Side-chain choices in a minibinder against a Rhodobacterales acylphosphatase-like domain-containing protein

Target sequence: MTREEFTIEGALGTPLFLPWVERHAARLGVGMRLRDSAPERLAVEFEGAPALLDAMEMGCLLGPIDAWVESIVRKRISAT

Starting binder, 73 residues: SQEEEIASLFKQVIAAILQKIKEQGGKQTPELLKLKKLLIKEFIKVVSAVESGESLSKIIKILKKRLSVARNN

Co-folded model of the target and the binder:
């Protein structure tokens, strides 16, 4: 199990972006905690298997069709 | 790692799409939307496979094959 913070930047103003992220984290069994939300930036913590966090990155990069993600920065949070 | 290669490949394809939209004045053409829809479809298949309990190594193998095809089109 790994815990990371994703800082997602781009055109995230669609009301569908956060529900997209939430739905797919739940389906993948990845723990999720929203840290900050703004039209151009989302900071979200994810916790799960490393391969599933890679899947979450892919999902966030794609987003719903109306969203456009320009960058994701992943930062590992202390694992104990 | 293979997971890092998959994530890198996705990021490269998405960056290429972003660059084409930027060159077109911020408009998503039908061609670019079609490519994005294809990638979304593949991502959803990965999620469904995880949800049904398929192994992560099998899921990663499927995704790598799909992304390789998309990159070469």
């Amino acid at each position: 199990m790994t815990r990371e913070e994703f800082t997602i930047e781009g055109a995230l103003g669609t009301p569908l972006f956060l529900p997209w992220v939430e739905r797919h984290a739940a389906r993948l069994g990845v723990g999720m905690r929203l840290r900050d939300s703004a039209p151009e930036r989302l900071a979200v913590e994810f916790e799960g298997a490393p391969a599933l966090l890679d899947a979450m990155e892919m999902g966030c990069l794609l987003g719903p069709i109306d969203a456009w993600v320009e960058s994701i920065v992943r930062k590992r949070i202390s694992a104990t | 790692s293979q997971e890092e290669e998959i994530a890198s490949l996705f990021k490269q394809v998405i960056a290429a799409i972003l660059q084409k939209i930027k060159e077109q004045g911020g408009k998503q053409t039908p061609e670019l939307l079609k490519l994005k829809k294809l990638l979304i479809k593949e991502f959803i298949k990965v999620v469904s496979a995880v949800e049904s309990g398929e192994s992560l190594s099998k899921i990663i193998k499927i995704l790598k094959k799909r992304l390789s095809v998309a990159r070469n089109n």

The site on the target spans a helical stretch carrying W20, H24, R27 and L28, another running from A51 to L62, a loop around I65 and a strand bearing W68. Much of it is hydrophobic, with charges at R27, D54 and E57 among others. The starting binder meets it mainly through helices 1 and 2.

Every structure and binding outcome described here is a computational prediction, not a measurement. Each candidate is made from, and compared with, the best design so far, called the working design.

How does V47->R change affinity for the target?

Result: It probably lowers it sharply. On binder helix 2, V47 rests against the target's H24, R27 and L28, and with arginine there the binder cannot be placed reliably. A long, positive side chain may both crowd this spot and repel the target's R27.

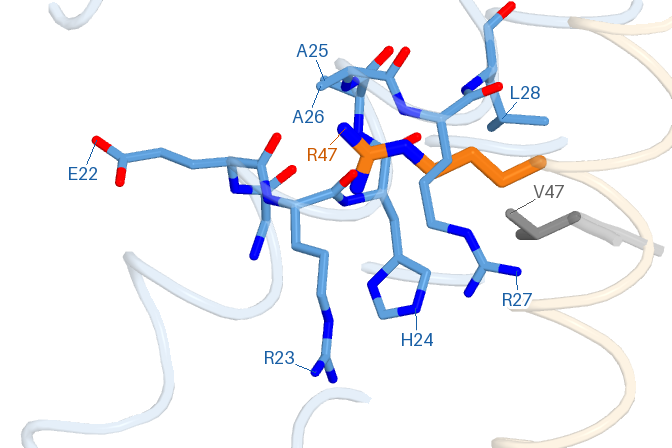
V47->R laid onto the earlier pose near target H24, R27 and L28, with the old side chain gray, the new one orange and target residues blue. The close-ups each come from a single predicted structure, whose polar contacts are dashed; the text counts only contacts that most of the models share.

K36->F: keep or toss, binding-wise?

Result: Toss; predicted binding is far worse. K36, on binder helix 2, hydrogen-bonds to the target backbone at I65 and A67 and lies against I65 and W68. Phenylalanine cannot donate such bonds and is much less flexible, which may be why no dependable binding arrangement emerges.

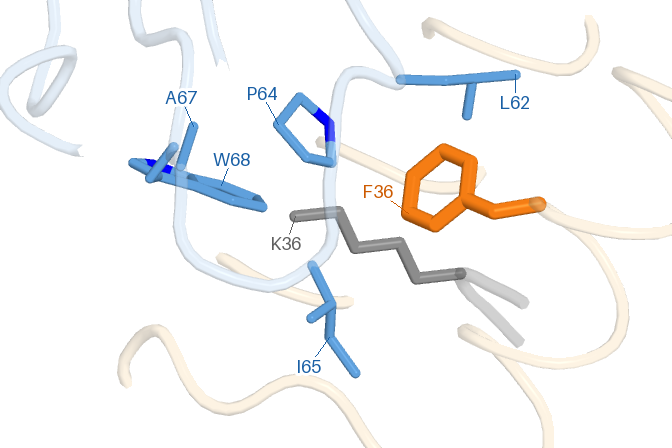
K36->F beside target L62, I65, A67 and W68.

Is E3->H a gain-of-affinity mutation?

Result: No, predicted affinity is about the same. Either side chain on binder helix 1 touches the target's A51, suggesting that this contact needs no negative charge. Binder V47 loses contact with target H24 at no evident cost, and the working design retains E3.

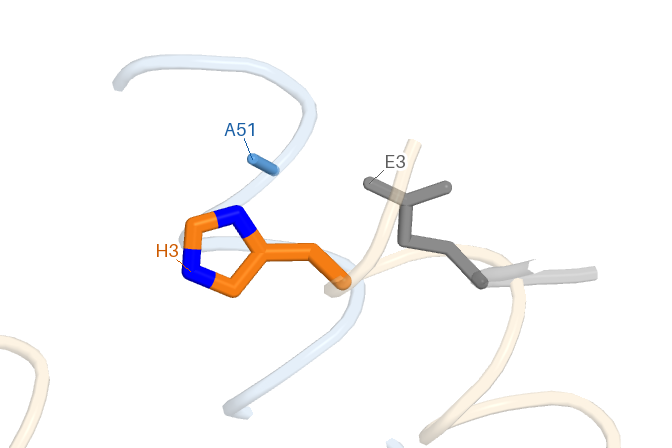
E3->H beside target A51, with the old binder laid onto the new pose.

Should L18->K go into the next round?

Result: Yes; it is predicted to boost binding greatly, and it enters the working design. L18, on binder helix 1, leans on the target's W68, whereas lysine forms a salt bridge with target E57 and lies against L61. Its charged tip and hydrocarbon stem seem well matched to an acid beside a hydrophobic residue.

The binder also shifts. Its F10 trades target L62 for A55, its K11 gives up a salt bridge with E57 and meets D54, and its V13 reaches M58.

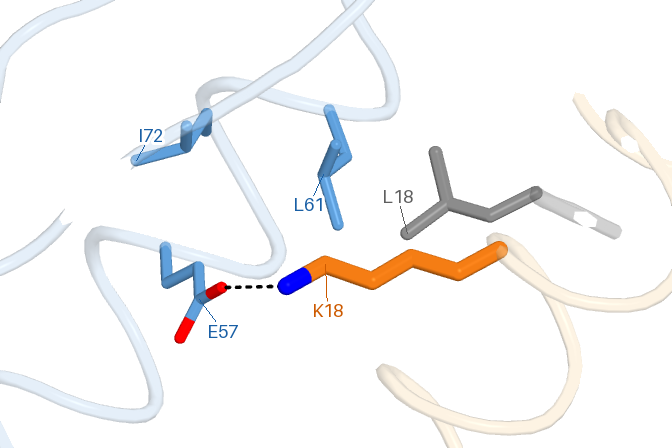
L18->K near target E57 and L61, with the old binder laid onto the new pose.

How do K11->A and I14->H together change affinity?

Result: They probably lower it. On binder helix 1, K11 touches target D54, while alanine only grazes L61. Binder I14 sits among target D54, E57, M58 and L61; histidine keeps only L61, adding W68 and a hydrogen bond to the V69 backbone. The salt bridge from binder K18 also disappears. The new contacts apparently fail to replace the old, though neither mutation can be blamed alone.

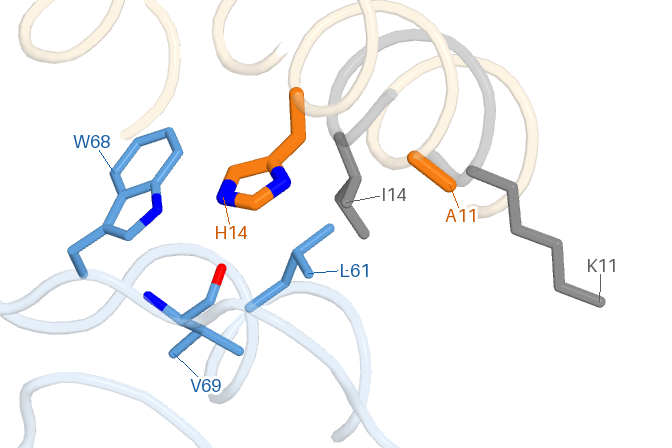
K11->A and I14->H near target L61, W68 and V69, with the old binder laid onto the new pose.

I44->G: keep or toss?

Result: Either; predicted binding is essentially unaffected. I44, on binder helix 2, only brushes the target's H24 and R27, and glycine still skims R27, so there seems to be little to lose. The working design keeps isoleucine.

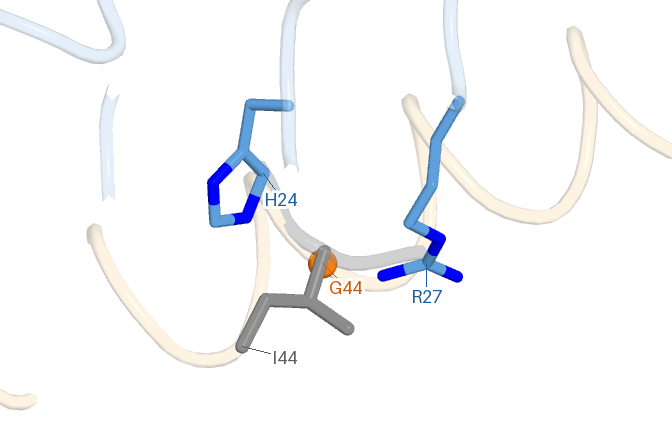
I44->G beside target H24 and R27.

Is F43->Q a gain-of-affinity mutation?

Result: No, it reduces predicted affinity. From binder helix 2, the F43 ring spans both helical stretches of the site, touching W20, H24, M58, G59 and L62. Glutamine reaches only target A55 and M58, and the binder changes position. A smaller, polar side chain is probably a poor filler for this largely hydrophobic space.

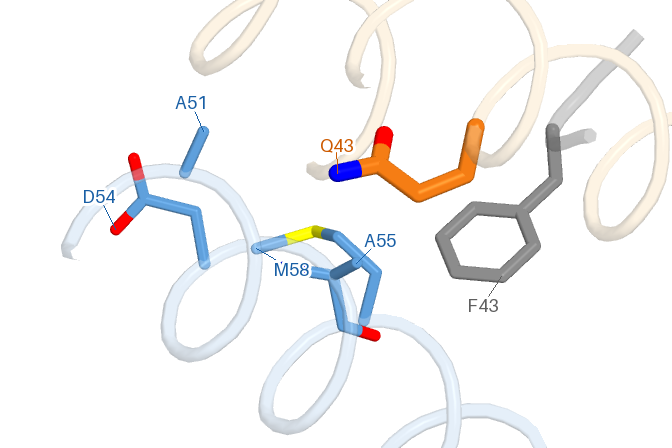
F43->Q near target A55 and M58, with the old binder laid onto the new pose.

Should V50->L be carried forward?

Result: No; it is expected to undermine binding. V50, on binder helix 2, touches target L28, and leucine adds L52. But the binder moves, separating its F10, K11 and V13 from target A55, D54 and M58, respectively. The larger side chain may be pushing it out of the arrangement that came with K18.

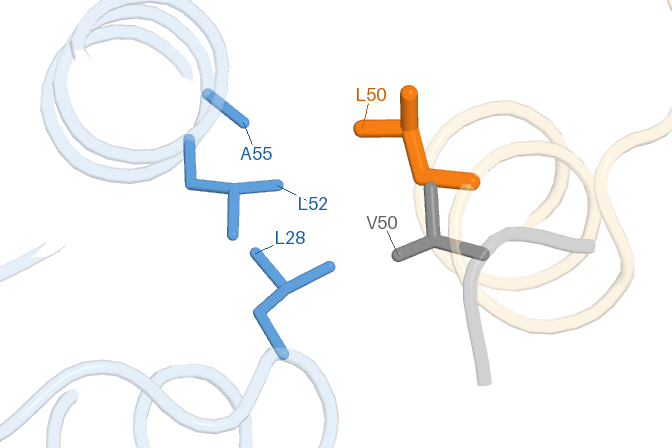
V50->L beside target L28, L52 and A55.

How does V50->I change affinity for the target?

Result: It probably lowers it. Isoleucine retains valine's contact with target L28, yet the binder again shifts and loses the same helix 1 contacts. Since isoleucine branches close to the backbone as valine does, the likelier problem with both replacements is their extra carbon.

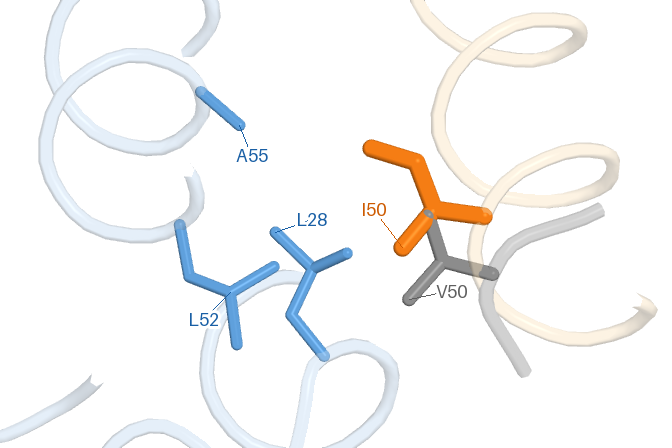
V50->I beside target L28, L52 and A55.

K36->S: keep or toss, binding-wise?

Result: Toss; modelled binding worsens greatly. In the working design, binder K36 lies along the target's L62 and I65, and the serine candidate yields no trustworthy complex. With both an aromatic and a small polar replacement faring badly, the position seems to need lysine's flexible reach, its charged tip, or both.

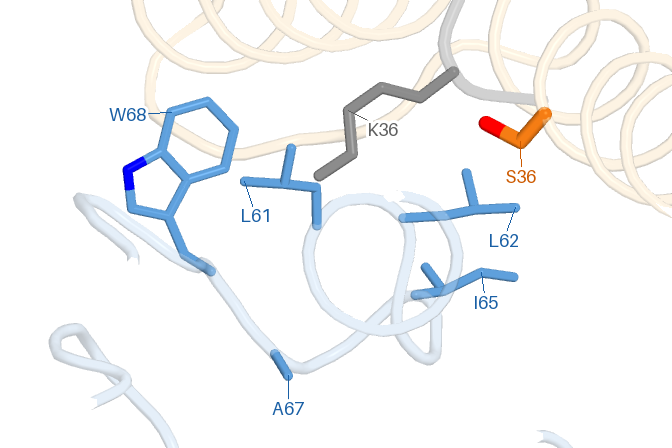
K36->S near target L62, I65 and A67.

Is R66->F a gain-of-affinity mutation?

Result: Yes, predicted affinity improves greatly, and F66 joins the working design. Arginine, on binder helix 3, makes no consistent contact with the target. Phenylalanine settles against target M58, and binder I44 gains contact with H24. Aromatic rings pair well with methionine, so the gain plausibly comes from extending the hydrophobic interface to helix 3.

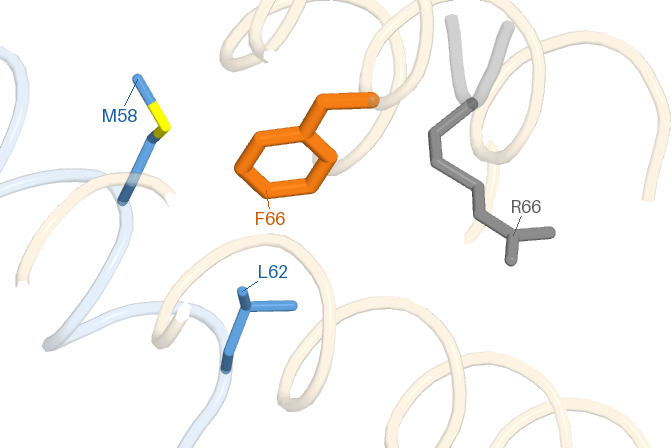
R66->F beside target M58 and L62.

Should F10->I go into the next round?

Result: Yes; it is predicted to boost binding, and the working design takes it up. F10, on binder helix 1, touches target A51, D54, A55 and M58, and isoleucine keeps all but A51. Elsewhere, binder I40 gains target I65, while binder I44 and V50 lose H24 and L52. A more compact hydrophobic residue may sit more comfortably here, but the contacts do not clearly explain the gain.

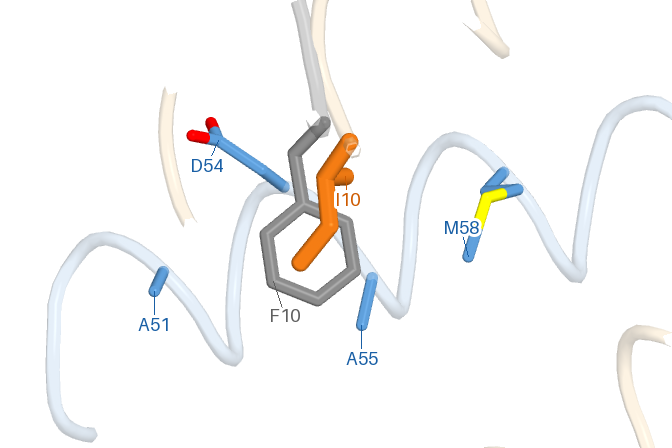
F10->I beside target A51, D54, A55 and M58.

How does F66->Y change affinity for the target?

Result: It probably lowers it a great deal. Binder F66 now rests on both M58 and L62 of the target, whereas tyrosine holds no lasting contact. The binder shifts, bringing its E4 close to the like-charged target D54. Tyrosine adds only a hydroxyl, which is probably costly to bury here; arginine's poor showing fits the same preference for a nonpolar side chain.

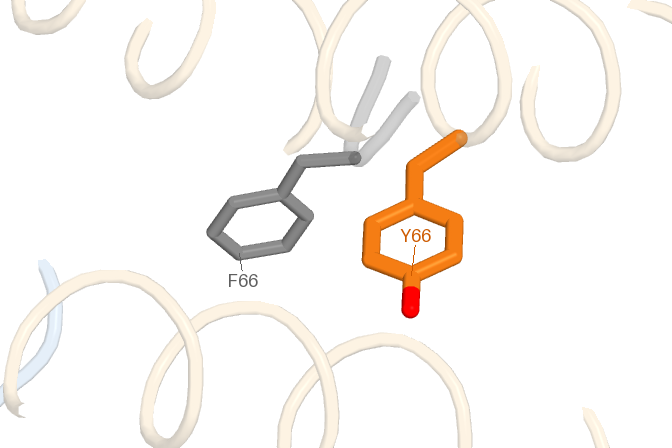
F66->Y, with the old binder laid onto the new pose.

A7->I: keep or toss?

Result: Toss; computed binding is far worse. A7, on binder helix 1, hardly reaches target D54, while isoleucine presses against D54 and M58. The binder is displaced, and its I10, V13 and I14 lose target D54, M58 and E57, respectively. The added bulk seems to win local contact at the expense of the helix's overall fit.

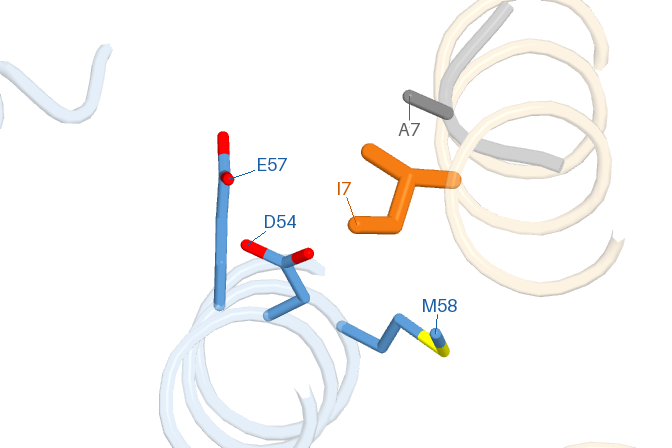
A7->I near target D54, E57 and M58, with the old binder laid onto the new pose.

Is V47->D a gain-of-affinity mutation?

Result: No, it strongly reduces predicted affinity. Aspartate forms a hydrogen bond with target H24 and a salt bridge with R27, but gives up valine's contact with L28. Binder I40 also loses target L62, and binder S48 its bond to R27. The new polar pairings may not repay the cost of stripping water from a charge. Taken with the arginine candidate, this suggests a spot suited to a small hydrophobic residue.

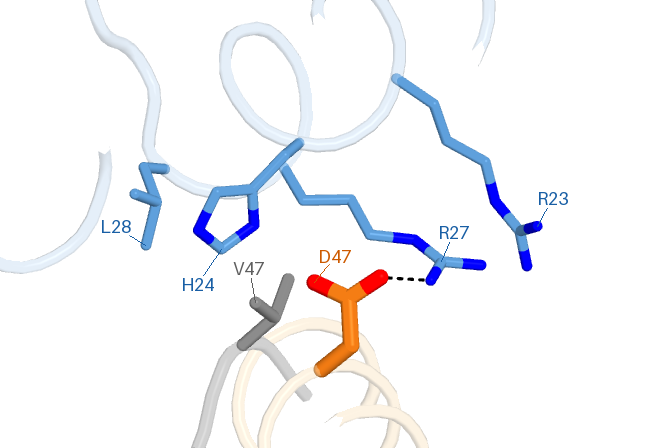
V47->D beside target H24, R27 and L28.

Should I10->E and I40->F be carried forward together?

Result: No; the pair is expected to weaken binding. At binder position 10, glutamate trades target A55 for A51 and stays against M58 and D54, putting two negative charges close together. On binder helix 2, I40 touches target W20, L62 and I65, but phenylalanine keeps only W20. Repulsion and lost packing are both plausible causes, and this candidate cannot separate them.

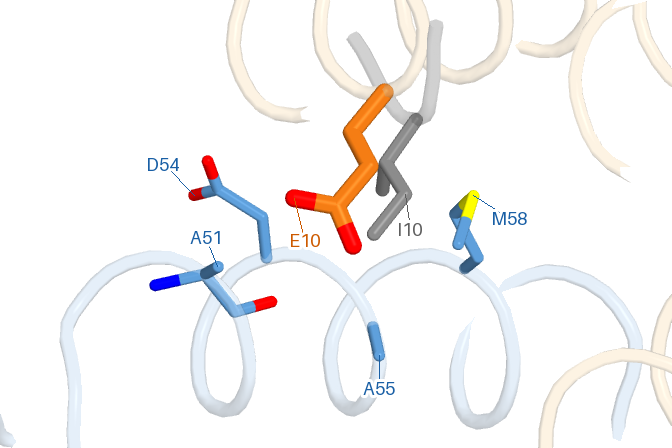
I10->E beside target A51, D54, A55 and M58.

How does S48->Y change affinity for the target?

Result: It probably leaves it about unchanged. S48, on binder helix 2, hydrogen-bonds to target R27, which tyrosine merely grazes. That bond appears to contribute little, perhaps because water can replace it. Serine stays in the working design.

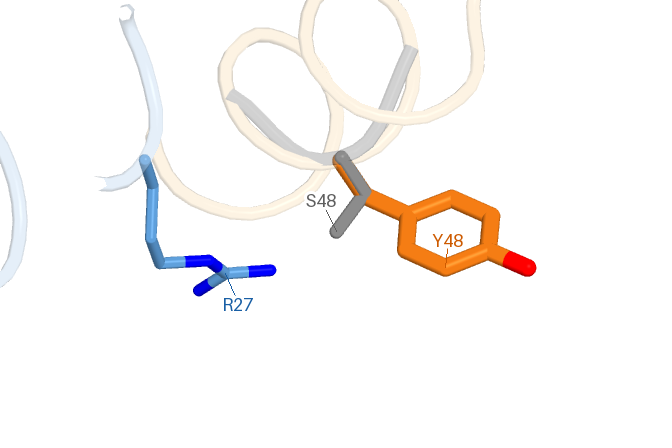
S48->Y beside target R27.

L32->Y with L33->Y: keep or toss, binding-wise?

Result: Keep; predicted binding improves. On binder helix 2, the tyrosines retain the leucines' partners, target W68 for position 32 and I65 for position 33. Around them, binder I21 gains target E70, binder Q24 gains W68, and binder K36 hydrogen-bonds to the L62 backbone, although binder F66 loses L62. The broader rings may help this region settle against the target's loop and strand, but the credit belongs to the pair.

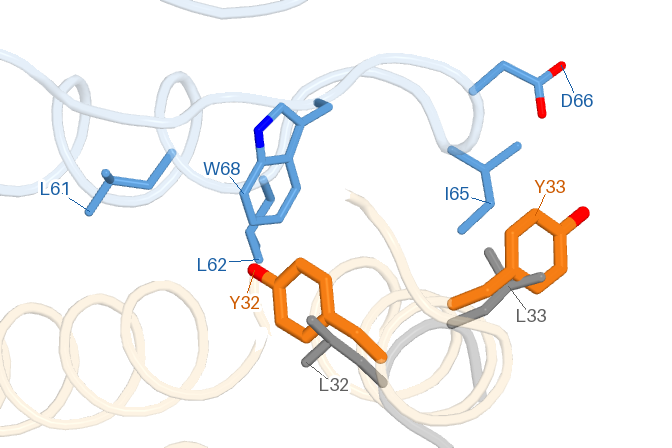
L32->Y and L33->Y near target L62, I65 and W68.

This last candidate is the best overall. It carries F10->I, L18->K, L32->Y, L33->Y and R66->F, has a confidently modelled interface, and is predicted to bind far better than the start.

Final sequence: SQEEEIASLIKQVIAAIKQKIKEQGGKQTPEYYKLKKLLIKEFIKVVSAVESGESLSKIIKILKKFLSVARNN

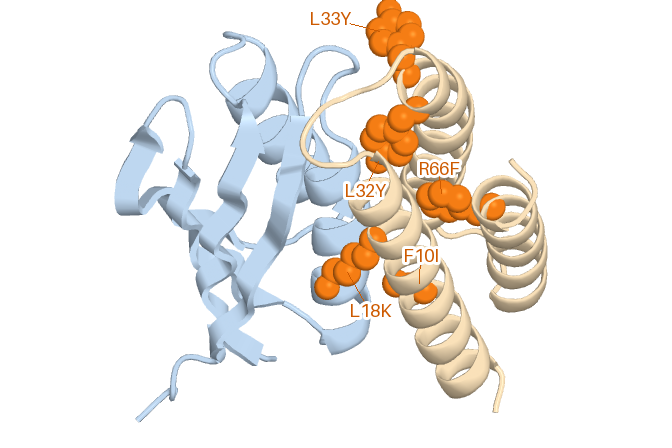
The whole final complex, with the target pale blue, the binder pale orange and side chains that differ from the start as orange spheres.

What does this target want from a binder? The predictions favor hydrophobic cover over its M58 and L62, supplied by phenylalanines at binder positions 43 and 66 together with the binder's I10, V13, I14, I17 and I40. Near target L28, they favor compact valines at binder positions 47 and 50.

Around that center they favor two binder lysines: K18, paired with target E57, and K36, reaching the target backbone at L62, I65 and A67. Tyrosines at binder positions 32 and 33, judged only together, suit target W68 and I65. Binder positions 3, 44 and 48 each tolerate the one replacement tried.

The predictions argue against polar side chains at binder positions 43 and 66, either charge at 47, extra bulk at 7 or 50, and replacing K36. Less certainly, because the mutations come in pairs, they also disfavor glutamate at 10 with phenylalanine at 40, and alanine at 11 with histidine at 14. Against this target, a new contact is worth little in the predictions if it unseats the packing around it.